Researcher: A phenylalanine on a strand, flanked by isoleucines from a helix, marks this site on the Bacillales DNA mismatch repair protein MutT.

The target sequence is: MKKWFGSAAICVNDNYEVLMVRAKESDTWEVPSGSIEEGETPEECCVREVREETGYTVEVKELLFVKTSVIEEVNVKAHYFLVEIVGESTGIEDPDEIIDEVDWKSLSEIVKHKLTYAEDEKILANIVKSQMLHG

The starting binder, a nanobody, is: QVQLQESGGGVVGPGGSLRLACAFSGRTDSINQMAWFRQTPGEERDFVAAINLKYDLTSYGDFVEGRFTITRDNAKNTVNLQMNFLKPEDTADYYCAAARAGSVGEEFDYWGQGTQVTVSS

Computed backbone of the complex, before any changes:
């Protein structure tokens, strides 16, 4: 069975909104993410994918958890990181033109939209609520 | 320092259940993740399950297939692993591990001494 290794970034702003993207061919939203390249750490992949998909430069603050799943006979292992913006967006650098839209979404907005990975709704809710409680 | 102590291991038949517990003590305010690993002699440790204590996010190894559940009990400073539908392949030493807050890698700083689980026909 094939294996896929990737990283995903959870970024929450001061208004408790989550940085999210939507692919051109999709009506679903997800956090910035992508596959780990040869010689790349999961942390480096996370920073690169945020930059490519959103234009933001981020710093990885902590590993939140590792999500494992089987999708269409592929073993998926995705590292979810909490990240913080440390630089202004310089524009999307997505040479494959995969991403159509970048937005900051509140929890109430997230619930109204389909997510690429439905299980991420609870994950995002837990993180945002914890940020609200601990600042 | 953080001290970890596993308990709940034992011998059970195929299809049976066991509940492991990991008690943690010491400077526990700096711990953000707890995990279970298992190891058979001569092999590397296999990841079983983890819980992020700050966000209540859980992860499981591929071989778990919905059979195990990791939970925490803050009143007792324990993390538990409920293991159901046990198979002979689950026979191993099970280790509790903990990672400090702010860790960005999959590295664990503290390890327990292990508890043996044996699934015999």
């Amino acid at each position: 069975m094939k294996k896929w290794f990737g990283s995903a970034a959870i970024c929450v702003n001061d208004n408790y909104e989550v940085l999210m993207v939507r692919a051109k061919e999709s009506d679903t939203w997800e956090v910035p993410s992508g596959s780990i390249e040869e010689g790349e750490t999961p942390e480096e992949c996370c920073v690169r994918e945020v930059r490519e998909e959103t234009g933001y430069t981020v710093e990885v603050k902590e590993l939140l958890f590792v999500k494992t799943s089987v999708i269409e006979e592929v073993n998926v292992k995705a590292h979810y990181f909490l990240v913080e913006i440390v630089g202004e967006s310089t524009g999307i650098e997505d040479p494959d033109e995969i991403i159509d839209e970048v937005d900051w979404k509140s929890l109430s907005e997230i619930v109204k939209h389909k997510l690429t990975y439905a299980e991420d709704e609870k994950i995002l809710a837990n993180i945002v609520k914890s940020q609200m409680l601990h600042g | 320092q953080v001290q970890l102590q596993e308990s709940g291991g034992g011998v059970v038949g195929p299809g049976g259940s066991l509940r492991l517990a990991c008690a943690f003590s010491g400077r526990t305010d700096s711990i953000n993740q707890m995990a279970w690993f298992r190891q058979t002699p001569g092999e590397e440790r296999d990841f079983v399950a983890a819980i992020n204590l700050k966000y209540d996010l859980t992860s499981y190894g591929d071989f778990v297939e919905g059979r195990f559940t990791i939970t925490r009990d803050n009143a007792k400073n324990t993390v538990n692993l409920q293991m159901n539908f046990l198979k002979p392949e689950d026979t191993a030493d099970y280790y509790c591990a903990a990672a400090r807050a702010g860790s960005v890698g999959e590295e664990f700083d503290y390890w327990g001494q292990g508890t043996q689980v044996t699934v015999s026909s």

Modeller: The structures and binding effects here all come from computation, not measurement. Numbering is sequential along each chain, with no antibody scheme.

Researcher: The first round changes the binder's L to R at position 57, in CDR2. What happens?

Modeller: L57 rests against target F65, I123 and I127. The variant ranks far lower than the start and has no reliable pose. A charged side chain probably suits this hydrophobic patch poorly.

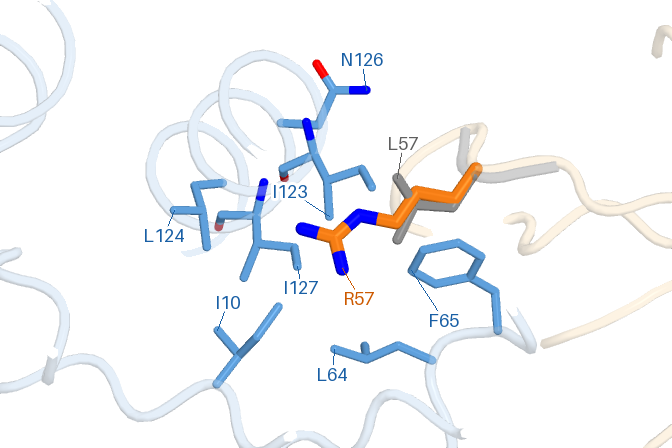
L to R at position 57 is overlaid on the earlier pose near target F65, I123 and I127, with the old side chain gray, the new orange and target residues blue. The close-ups each come from a single predicted structure, whose polar contacts are dashed; some don't hold up in repeat predictions, and the text doesn't count them.

Researcher: What about Y to K at position 55?

Modeller: This CDR2 tyrosine lies against target L64, I127 and S130, hydrogen-bonding to Q131 and, through its backbone, N126. Predicted binding is far weaker. No dependable pose emerges, but lysine plausibly cannot replace the ring's broad surface.

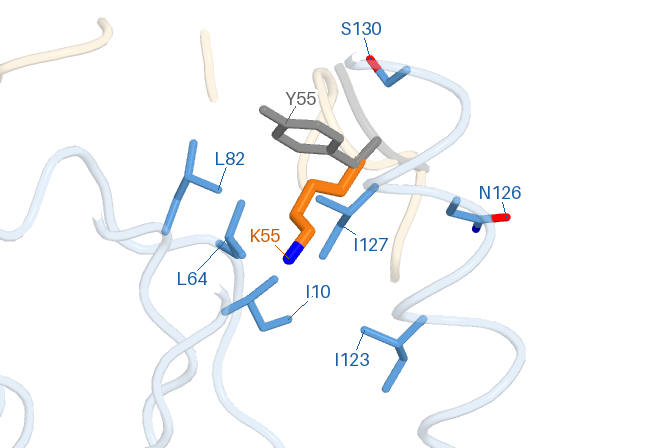
Y to K at position 55 is overlaid on the earlier pose near target L64, I127 and S130.

Researcher: And E to S at position 106, in CDR3?

Modeller: E106 touches and hydrogen-bonds to target H79. The mutation is expected to hurt, so the start remains the running best. Serine touches target P42 and H79 without that bond, and binder Y55 loses its bonds to target N126 and Q131. New contacts with target E62 and T68 apparently do not compensate.

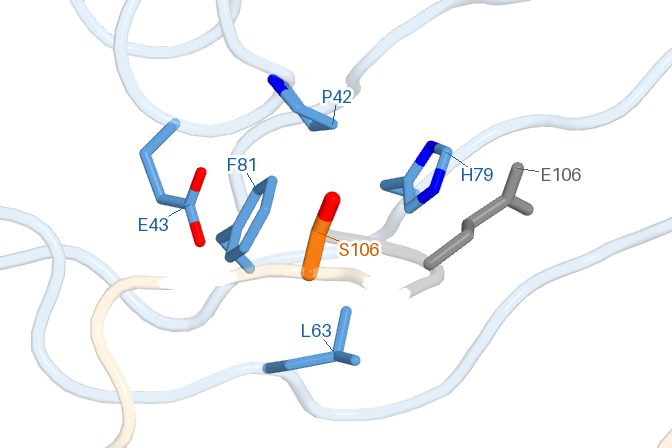
E to S at position 106 appears near target P42 and H79, with the old binder overlaid on the new pose.

Researcher: How do D to L at position 56 and L to A at position 57 fare together?

Modeller: In CDR2, D56 only grazes target N126, while L57 covers the hydrophobic patch. The pair ranks far lower, with no trustworthy pose. Lost leucine packing is a likely cause, though the mutations are not separated.

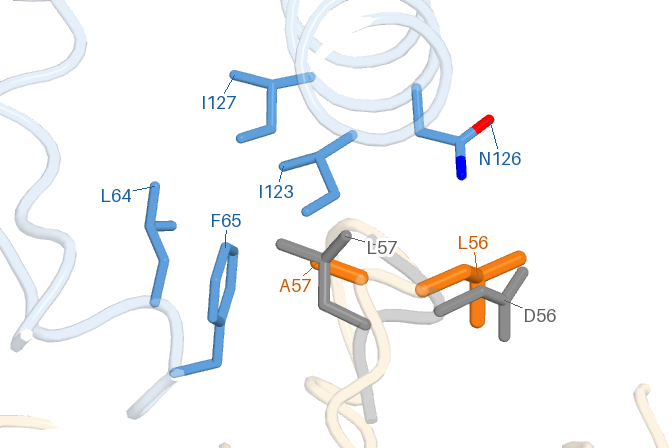
D to L at position 56 and L to A at position 57 appear near target F65, I123 and N126.

Researcher: And Q to L at position 33 with D to H at position 56?

Modeller: Q33, in CDR1, hydrogen-bonds to the backbone of target L63 and L64; binder D56 has little contact. Predicted binding is weaker, and the pose is uncertain. Leucine's side chain cannot make those bonds, but the histidine could also be responsible.

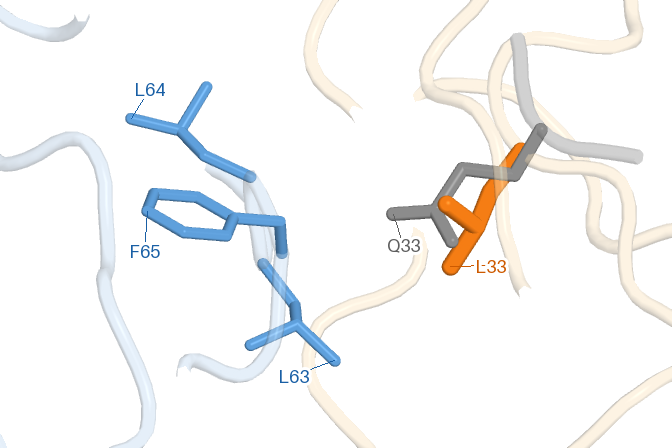
Q to L at position 33 appears beside target L63, L64 and F65.

Researcher: What of G to R at position 102 with S to K at position 103?

Modeller: In CDR3, G102 skims target K61 and E62, and S103 makes a backbone-to-backbone hydrogen bond with target L63. This pair ranks higher and becomes the running best. R102 takes over that bond, while K103 brushes target E43. Binder V104 trades target V60 and E62 for P42 and E43, and binder framework residue D62 gains a salt bridge to target K77, although the bond to target H79 disappears. The loop may sit more favorably, but neither mutation earns the credit alone.

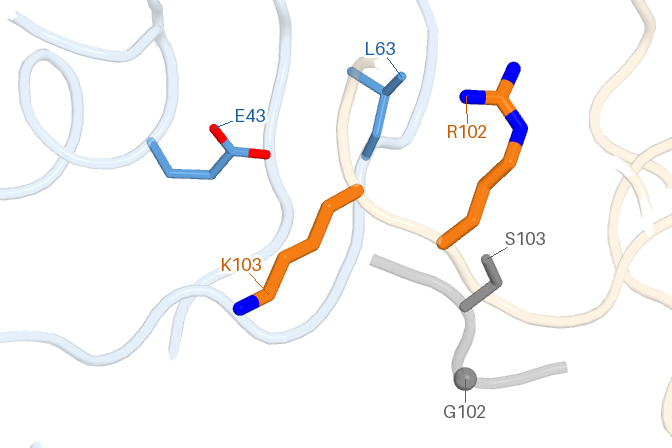
G to R at position 102 and S to K at position 103 appear near target E43 and L63, with the old binder overlaid on the new pose.

Researcher: On that design, what does N to H at position 52 do?

Modeller: N52, in CDR2, hydrogen-bonds to the backbone of target L64. The mutation is expected to help and is carried forward. Histidine bonds to target E62 and leans on L64, while binder R102 gains packing against target L63. The ring seems to suit a spot where polar and nonpolar groups meet.

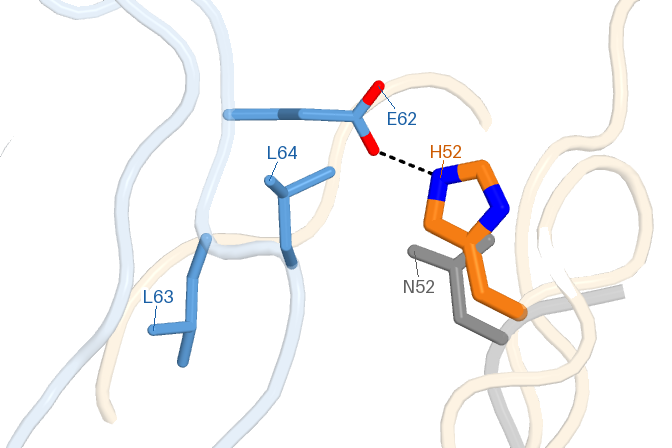
N to H at position 52 appears beside target E62, L63 and L64.

Researcher: Suppose Y to L at position 55 comes with S to G at position 59?

Modeller: Y55 covers target L64, I127 and S130, and S59, also in CDR2, hydrogen-bonds to the backbone of target V66. Predicted binding is much weaker than for the running best. Leucine reaches only target L64, and glycine holds no stable contact. Either loss could matter, despite new CDR1 contacts with target E62.

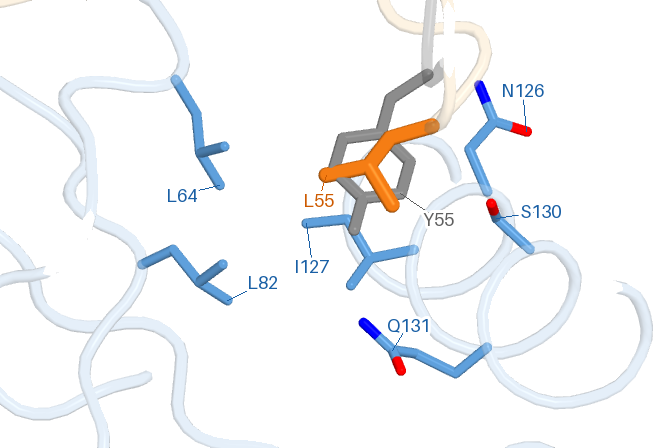
Y to L at position 55 appears near target L64, I127 and S130.

Researcher: How about K to R at position 54?

Modeller: This CDR2 lysine just reaches target S130 and H134. The ranking is essentially unchanged, so lysine stays. Arginine contacts both and hydrogen-bonds to the side chain and backbone of S130. These added contacts do not explain the flat result.

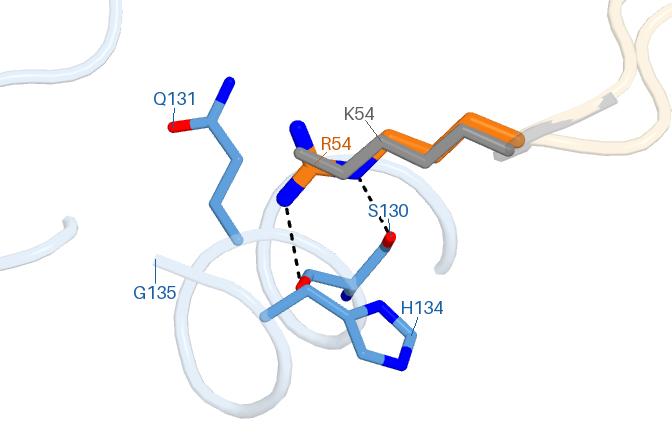
K to R at position 54 appears near target S130, Q131 and H134.

Researcher: And R to N at position 102?

Modeller: R102 lies against target L63, and their backbones share a hydrogen bond. The variant ranks far lower. Asparagine merely grazes target K61 and E62, the salt bridge to target K77 is lost, and binder V104 leaves target P42 and F81. A larger side chain may be needed to seat this loop.

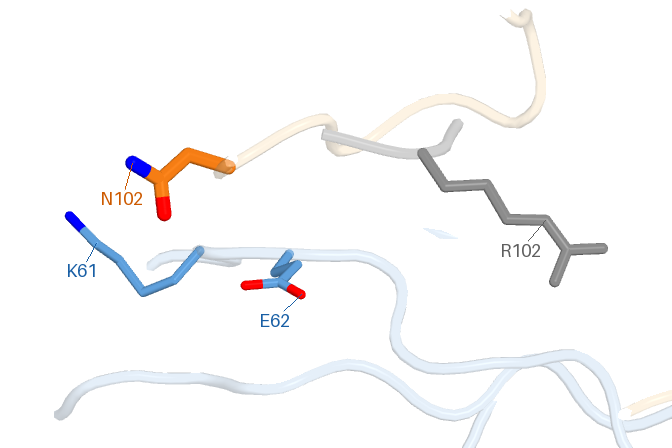
R to N at position 102 appears near target K61 and E62, with the old binder overlaid on the new pose.

Researcher: What follows from L to Y at position 57?

Modeller: In the running best, L57 contacts target F65 and I123. The mutation is expected to hurt badly. Tyrosine keeps both contacts, but binder H52, S59 and D62 lose theirs with target L64, V66 and K77, respectively. Its bulk may displace the surrounding interface.

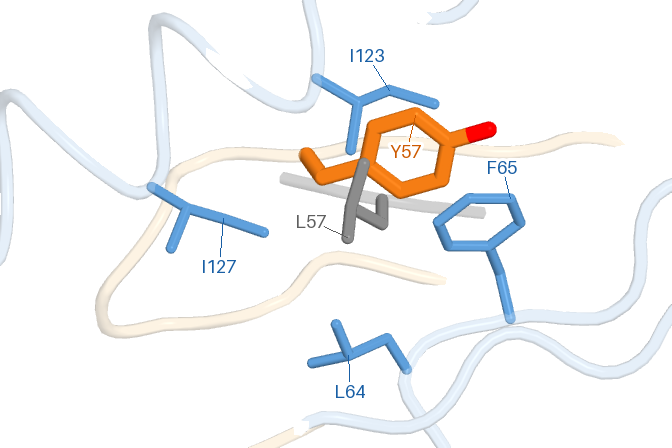
L to Y at position 57 appears beside target F65, I123 and I127.

Researcher: And from R to Y at position 102?

Modeller: Arginine supplies packing and a backbone bond at target L63. Predicted binding is about the same, and R102 stays. Tyrosine reproduces both contacts, suggesting that size matters more here than charge.

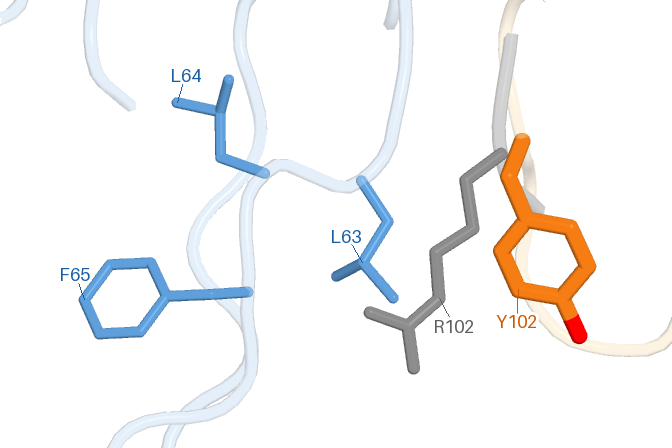
R to Y at position 102 appears beside target L63, L64 and F65.

Researcher: What does the round with L to W at position 57 show?

Modeller: Leucine again starts against target F65 and I123. Tryptophan ranks far lower. It touches those residues plus target L64, N126 and I127, so contacts alone do not explain the result; the ring may fit the patch awkwardly.

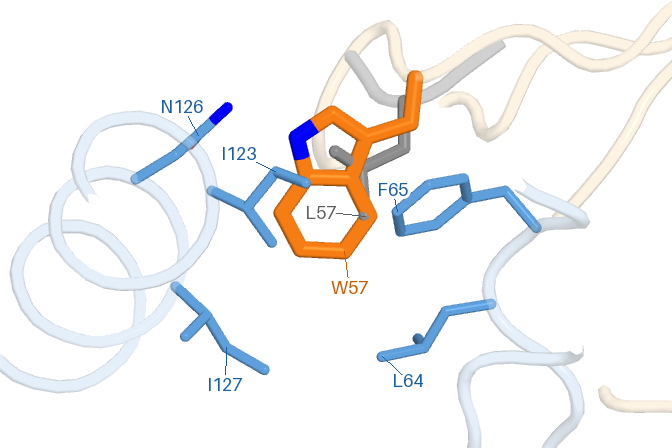
L to W at position 57 appears among target L64, F65, I123, N126 and I127.

Researcher: Take L to V at position 57, T to A at position 58 and R to N at position 102 together.

Modeller: L57 meets target F65 and I123, its neighbor T58 brushes target F65 and V66, and R102 holds target L63. Predicted binding is far weaker, without a credible pose. The asparagine already ranks far lower alone, so the other mutations' effects remain unclear.

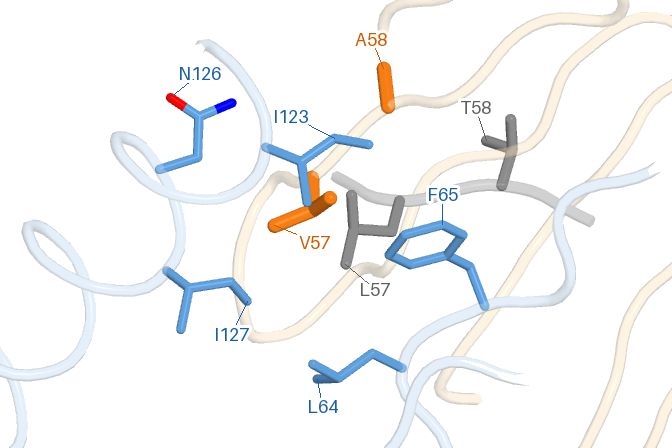
L to V at position 57 and T to A at position 58 appear near target F65 and I123.

Researcher: And N to S at position 32, K to R at position 54 and G to M at position 105?

Modeller: N32, in CDR1, lightly touches target E62; K54 skims target S130 and H134; G105, in CDR3, has no consistent contact. The combination ranks higher and becomes the running best. S32 hydrogen-bonds to target E62, R54 bonds to target S130 and touches Q131, and M105 lies across target L63, F65 and V66. Binder Q33 and A101 also engage target E62, while binder R102 and V104 lose some packing. Since R54 alone changes little, methionine's hydrophobic cover or serine's bond may be responsible, but neither is isolated.

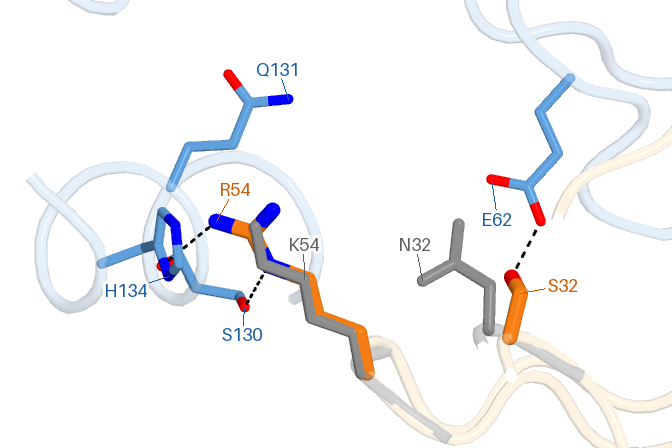
K to R at position 54 and N to S at position 32 appear with target E62, S130 and Q131.

Researcher: Which design is best overall?

Modeller: That one, carrying S32, H52, R54, R102, K103 and M105. It ranks far higher than the start, and its interface is predicted with confidence.

Its sequence is: QVQLQESGGGVVGPGGSLRLACAFSGRTDSISQMAWFRQTPGEERDFVAAIHLRYDLTSYGDFVEGRFTITRDNAKNTVNLQMNFLKPEDTADYYCAAARARKVMEEFDYWGQGTQVTVSS

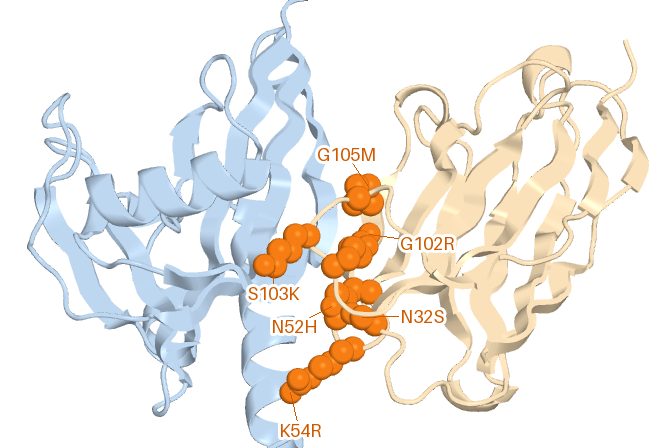
The final complex shows the target in pale blue, the binder in pale orange and the changed side chains as orange spheres.

Researcher: So what does this target want from a binder?

Modeller: The predictions favor leucine at binder position 57 and tyrosine at 55, covering target L64, F65, I123 and I127. Around them, they favor polar side chains at 32, 33 and 52 facing target E62, with binder Q33 and S59 bonding to the strand's backbone. In CDR3 they favor a large residue at 102, arginine or tyrosine, with its backbone paired to target L63. Binder K103, now salt-bridged to target E43, and the hydrophobic M105 are supported only in combinations.

They disfavor arginine or aromatic rings at binder position 57, lysine at 55, asparagine at 102 and serine at 106. Shrinking 55, 57 or 59 also looks risky, though that evidence comes from combined mutations.